Student: The target is a bacterial VRR-NUC domain-containing protein, and its site is largely helical, with adjoining loops.

Target sequence: MAARWTLEDVRRIEARRIGRKLGLPEALPMPTEHEEQKALMDWWRWYAPACGLDERLLMAIPNAGKRSRATGRWFKAEGLRAGAPDLLLAVPRGRRHGLFVENKRRTGGRVSGEQEDMLALLAAQGYQVTVCRGWDEARATIQQYMEAES

Starting minibinder: MSSSSSSEDSEEFLDVANFLFEYMVFSRSIDDVEKIRDFFRDAARSSGSNEGRSTFVRLEARASRRLRELRRRQRRQ

This is the structural model for those sequences.
Amino acid sequence: MAARWTLEDVRRIEARRIGRKLGLPEALPMPTEHEEQKALMDWWRWYAPACGLDERLLMAIPNAGKRSRATGRWFKAEGLRAGAPDLLLAVPRGRRHGLFVENKRRTGGRVSGEQEDMLALLAAQGYQVTVCRGWDEARATIQQYMEAES
Amino acid sequence: MSSSSSSEDSEEFLDVANFLFEYMVFSRSIDDVEKIRDFFRDAARSSGSNEGRSTFVRLEARASRRLRELRRRQRRQ
């Protein structure tokens, strides 16, 4: 059966050829969730101006995650929500009021019941909500969101 | 046919930039990141559009910052 290539597939093949010409390895170290989110925010820093946007419109949402267990009770009184997604893109597009992204590691990470409940609540309010595994899925989601309604 | 190609360049440079970005931020090889920085520098100089040039200048600057981070990490060990 003949291969079926989209225009996007052809562009990805050309990008990989550039990597091979530069001698770049096929494999990279497995990043943590923090490293994935940092990479995404670094990507946004250069991508947002290309869209005419201030980089601050993509925001990390604090949550009652493991890194703040000792202070978790205190921050709940100030509005910290269990299951809140990691990121908000505060840019409306078409019918969508904004985009929430939950970042997970490329393997292993789970969406908890609290996260599922929160994502459903946000979707019901007219936000796009997406679970992404790794910075590149989150990048693609944001880029598609930004391109879809203009 | 070497006439204006600015509209065709804008979609292609994003794909290349996104692909190389992953290596730039996650590679621990100074040599690999230097090659990527040099690629962004050359791409900025050869871009047919101000938008493409501006993007690759920013990416070159980011790659330079990554190189400083990697070189600092090497010194701490």

How should I read the results?

Tutor: All structures and binding effects here are computed, not measured. Mutations belong to the binder, and the residues they contact to the target. Each variant is compared with the working design, the best so far.

Student: What does D15N+L59A do? D15 forms a salt bridge with target R11, and L59 rests against W46.

Tutor: It is predicted to be beneficial and becomes the working design. N15 touches R11 without the bridge. A59 still meets W46, which gains hydrogen bonds from binder T55 and R58. Alanine may allow a closer approach, though neither mutation is isolated.

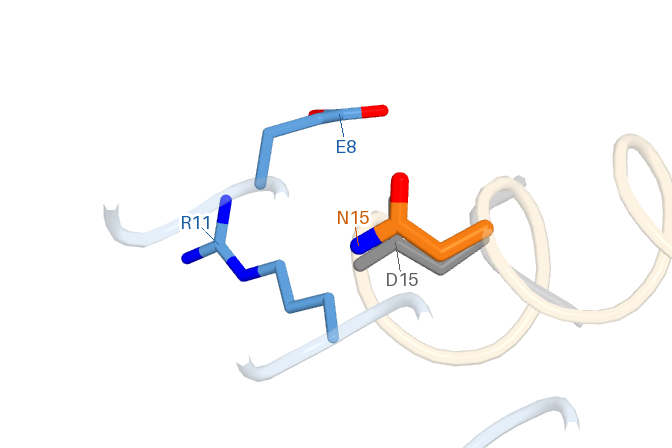
D15N beside target E8 and R11, with the old side chain gray, the new one orange and target residues blue. Only one of the repeated predictions is pictured each time, with dashes for its possible hydrogen bonds; the description keeps to bonds found in a majority of the models.

Student: And N18Q+Y23K? N18 hydrogen-bonds to target W43 and Q143, while Y23 lies against L24, P25 and L28.

Tutor: Predicted affinity decreases sharply. The binder cannot be placed reliably, leaving no contacts to interpret and either mutation suspect.

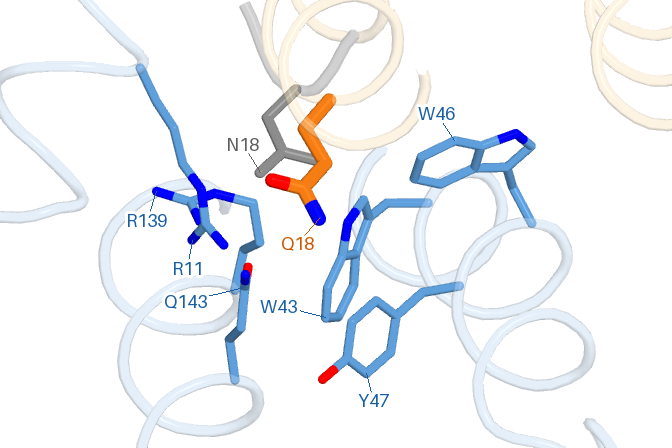
N18Q with target W43, R139 and Q143.

Student: R62 pairs with target D42 but sits near positively charged R45. What about R62F?

Tutor: It is predicted to be neutral and is not kept. F62 leans on target D42, and losing the repulsion may offset losing the salt bridge.

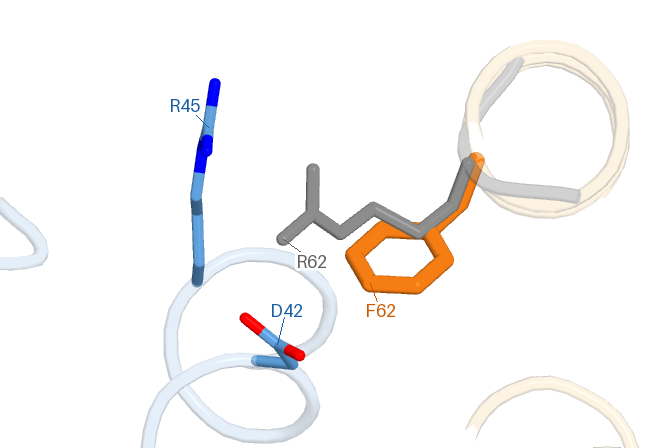
R62F with target D42 and R45.

Student: And R62P, replacing that same arginine in the third helix?

Tutor: The modelled interface improves greatly, making this the working design. P62 grazes target W46, and binder F26 trades E35 for L28 and E36. Proline might reshape the helix, but the contacts don't explain so large a gain.

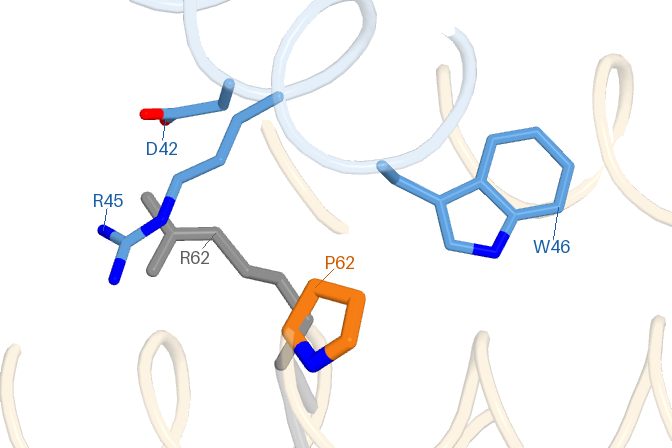
R62P with target D42, R45 and W46.

Student: What about S2A+E12Q+F19Y? Only F19 has steady contacts, with target A15 and R16.

Tutor: It outperforms in silico, and all three carry forward. A2 stays free and Y19 keeps the same partners. Q12 hydrogen-bonds to the target backbone at V10 and I13, while binder F13 and V16 gain nonpolar contacts. That suggests E12Q without isolating it.

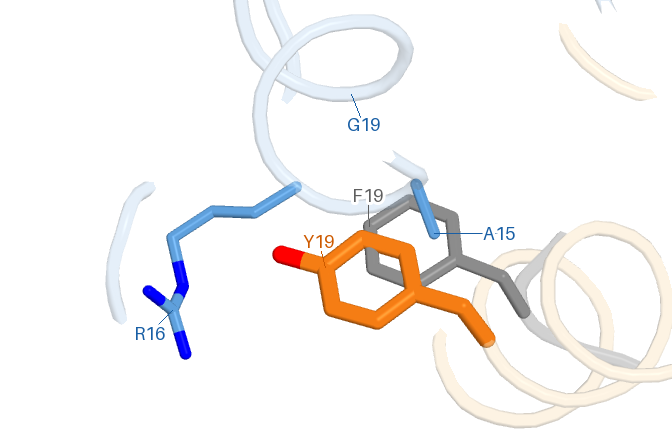
F19Y with target A15, R16 and G19.

Student: R58 hydrogen-bonds to the backbone of target W46. How does R58M fare?

Tutor: It is predicted to be strongly deleterious. Methionine only brushes W46 and P49, and its side chain cannot donate that bond, which probably explains the loss.

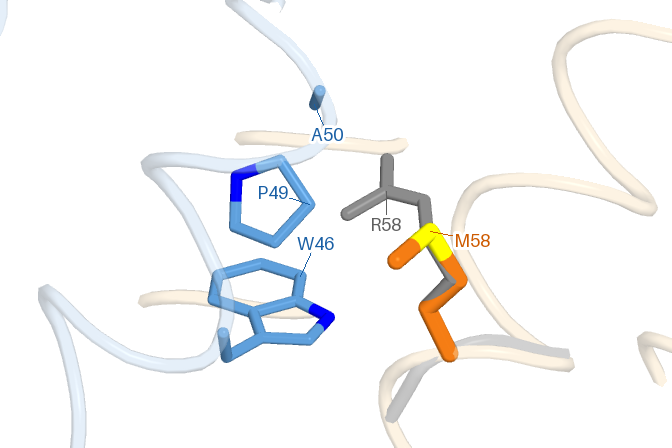
R58M with target W46, P49 and A50.

Student: And F13M+Y19S+I36L? F13 touches target L7, V10 and R11, Y19 meets A15 and R16, and I36 meets L24.

Tutor: The modelled interface deteriorates markedly. M13 has no lasting contact, S19 keeps A15 and bonds to R11's backbone, and L36 retains L24. Losing either aromatic ring could be responsible.

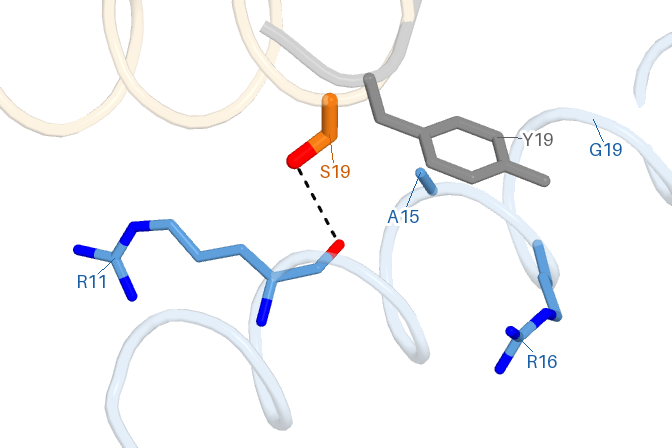
Y19S with target R11, A15 and R16.

Student: L14 sits against target W46, Y47 and Q143, and V25 against A39. What does L14M+V25I do?

Tutor: Predicted affinity decreases substantially. M14 keeps the aromatic partners but loses Q143, and I25 still touches A39. Side-chain shape may matter here, though such modest changes explain little.

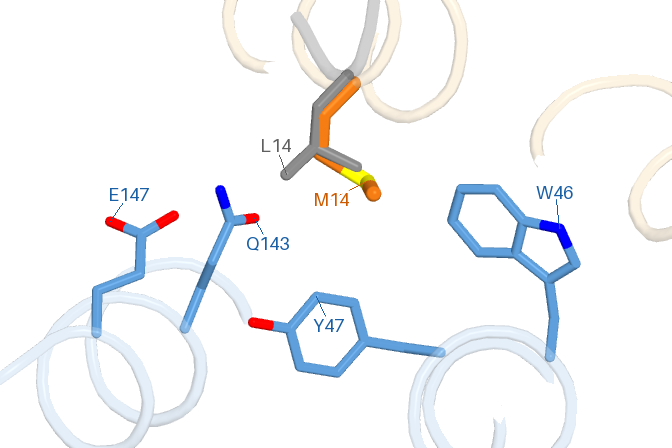
L14M with target W46, Y47 and Q143.

Student: What of D32G+R45K+R65Q? D32 touches target L24, binder R45 grazes R4, and R65 lies near target R45.

Tutor: It underperforms badly in silico. G32 and Q65 hardly reach those partners, K45 has none, and binder Q12 loses its bonds to the target backbone. Glycine may loosen the second helix, but the mutations aren't separated.

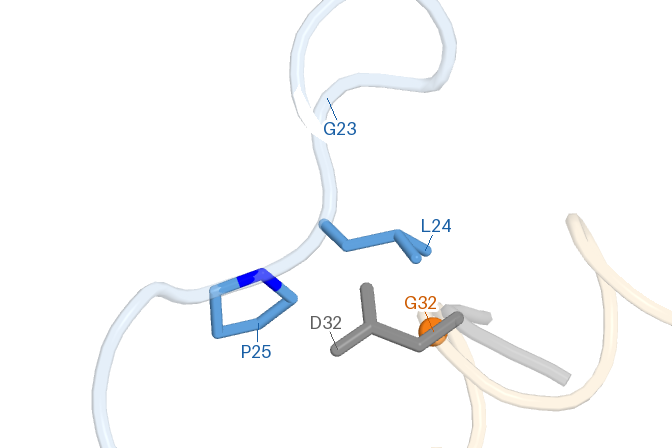
D32G with target G23, L24 and P25.

Student: F39, in the second helix, nestles among target W5, V10, I18 and L22. What about F39K?

Tutor: It is predicted to be highly damaging. Lysine retains only L22, and its charge probably suits this hydrophobic patch poorly.

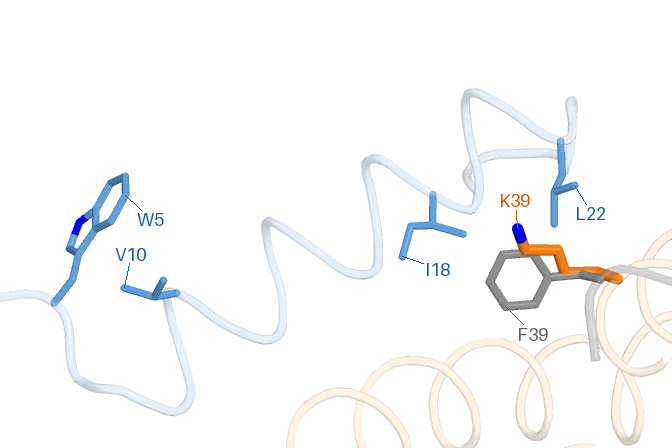
F39K with target W5, V10, I18 and L22.

Student: And F39Y, in the same patch?

Tutor: Predicted affinity decreases steeply. Tyrosine keeps I18 and L22 but loses W5 and V10, suggesting that even an added hydroxyl is hard to accommodate.

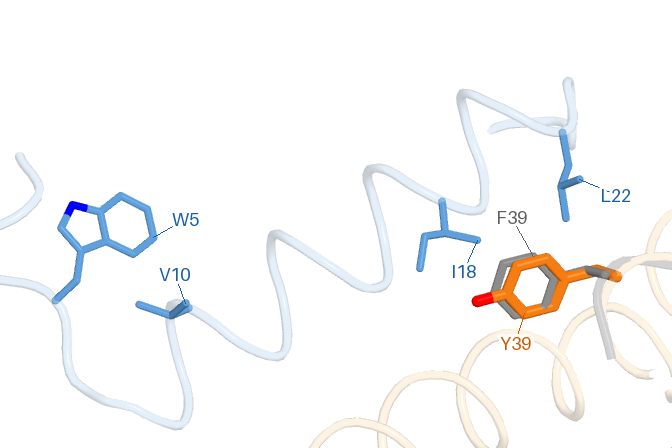
F39Y with target W5, V10, I18 and L22.

Student: G48, in a loop, just reaches target L7. What does G48E do?

Tutor: It is predicted to be tolerated, without gain, and is not adopted. E48 contacts L7, bonds to E8's backbone and forms a salt bridge with R11. Repulsion from E8 may cancel these additions.

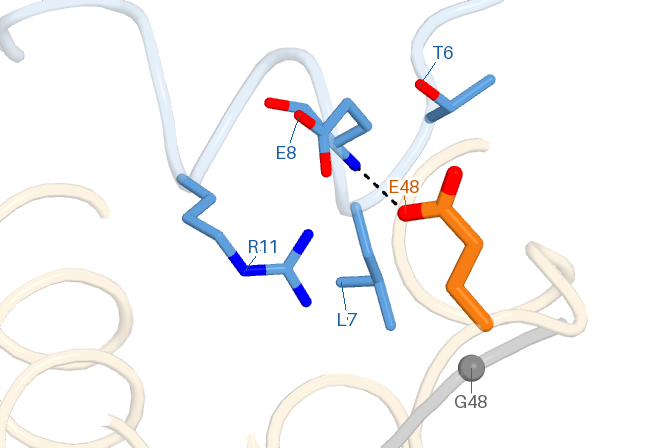
G48E with target L7, E8 and R11.

Student: And Y23F+D32N+R65M? Y23 hydrogen-bonds to the backbone of target P25, D32 touches L24, and R65 neighbors target R45.

Tutor: The modelled interface deteriorates severely. F23 keeps the ring contacts without the bond, N32 skims L24 and P25, and M65 has no steady partner. Position 32 again changes in a losing variant, but the cause remains unresolved.

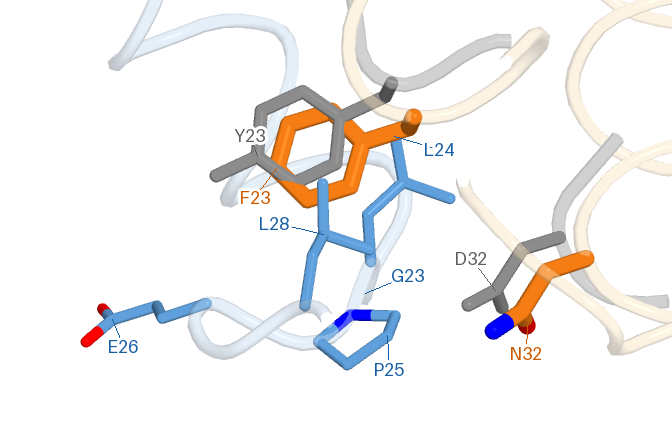
Y23F and D32N with target L24, P25 and L28.

Student: What about L14S+N15A+D42N? L14 contacts target W46, Y47 and Q143, N15 now grazes target A15, and binder D42 meets R4 and W5.

Tutor: It is predicted to be very deleterious. S14 and N42 lose steady contact, while the new alanine touches R11. Serine is probably too small and polar for the aromatic surface, though the other mutations may contribute.

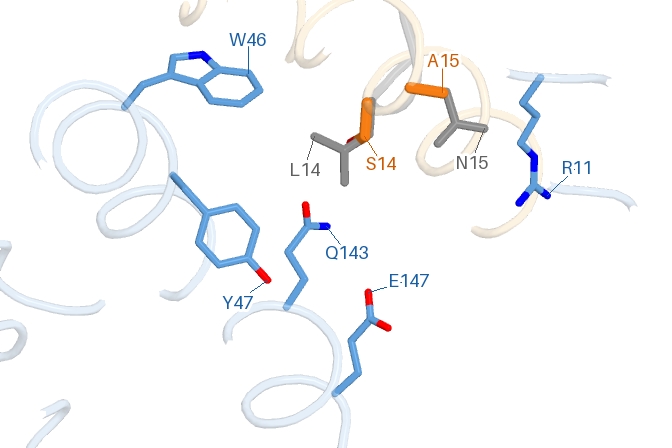
L14S and N15A with target R11, W46, Y47 and Q143.

Student: Y19 lies against target A15 and R16. What happens on reverting it with Y19F?

Tutor: Predicted affinity is about unchanged, and Y19 stays. Phenylalanine keeps the same partners, so the hydroxyl seems dispensable. This strengthens the case for E12Q in the earlier gain.

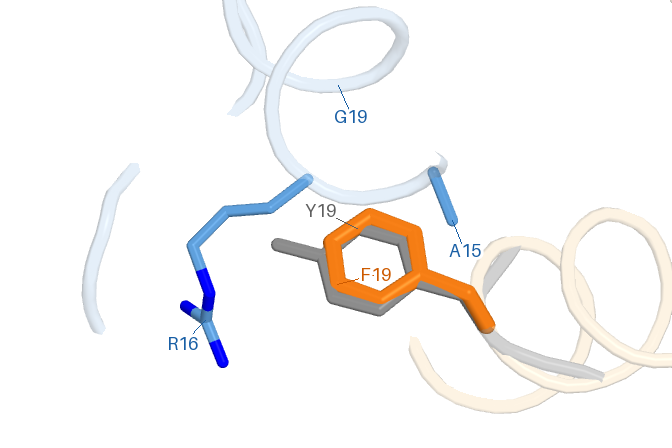
Y19F with target A15, R16 and G19.

Student: And Y23R? The tyrosine covers target L24, P25 and L28 and bonds to P25's backbone.

Tutor: It is predicted to be neutral and is not carried forward. Arginine retains only L28, so neither the ring nor its hydrogen bond appears essential. The contacts don't show what compensates.

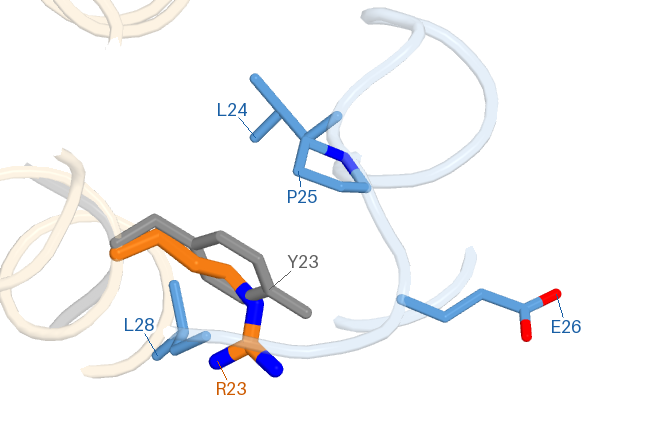
Y23R with target L24, P25 and L28.

Student: How about F39V+E69D? F39 occupies its hydrophobic patch, and E69 forms a salt bridge with target K38.

Tutor: It underperforms in silico by a wide margin. V39 reaches only L22, and D69 loses the bridge. Both side chains may be too short, and their effects can't be separated.

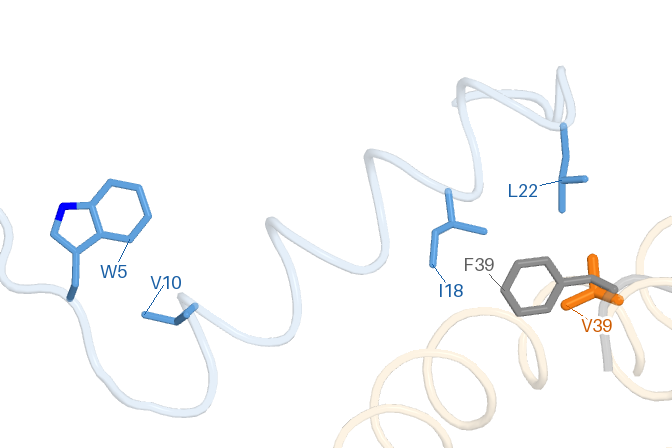
F39V with target W5, V10, I18 and L22.

Student: Which design is best overall?

Tutor: The working design with S2A+E12Q+D15N+F19Y+L59A+R62P, which far outperforms the start in silico and has a confidently predicted interface.

Its sequence: MASSSSSEDSEQFLNVANYLFEYMVFSRSIDDVEKIRDFFRDAARSSGSNEGRSTFVRAEAPASRRLRELRRRQRRQ

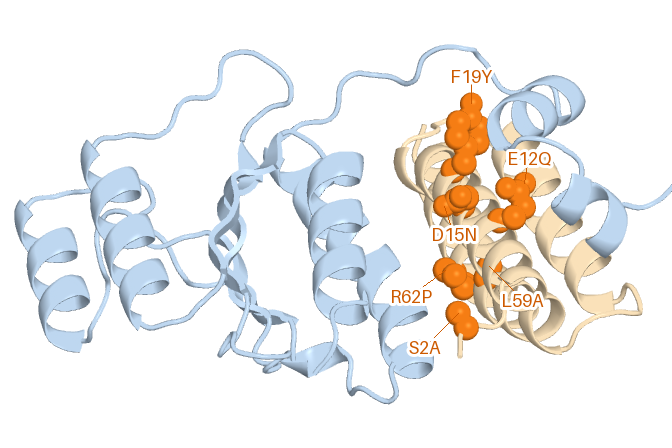
The final complex, with the target pale blue, the binder pale orange and side chains that differ from the start as orange spheres.

Student: What does this target want from a binder?

Tutor: The predictions favor a first helix rich in nonpolar contacts: F13 against target L7 and V10, L14 against W46 and Y47, F21 among W43, W46 and W135, and F26 by P31 and A39. Amides add hydrogen bonds, from Q12 to the target backbone and from N18 to W43 and Q143. These preferences rest on contacts or combined mutations.

Single mutations give firmer support to phenylalanine at binder position 39 for the hydrophobic patch, arginine at 58 for the backbone of target W46, and proline at 62, whose role is unclear. Position 19 accepts phenylalanine or tyrosine, and 23 tyrosine or arginine.

The predictions disfavor a charge or hydroxyl at 39 and methionine at 58. Less certainly, they discourage replacing binder F13, L14, N18 or D32, or shortening F39 and E69 together.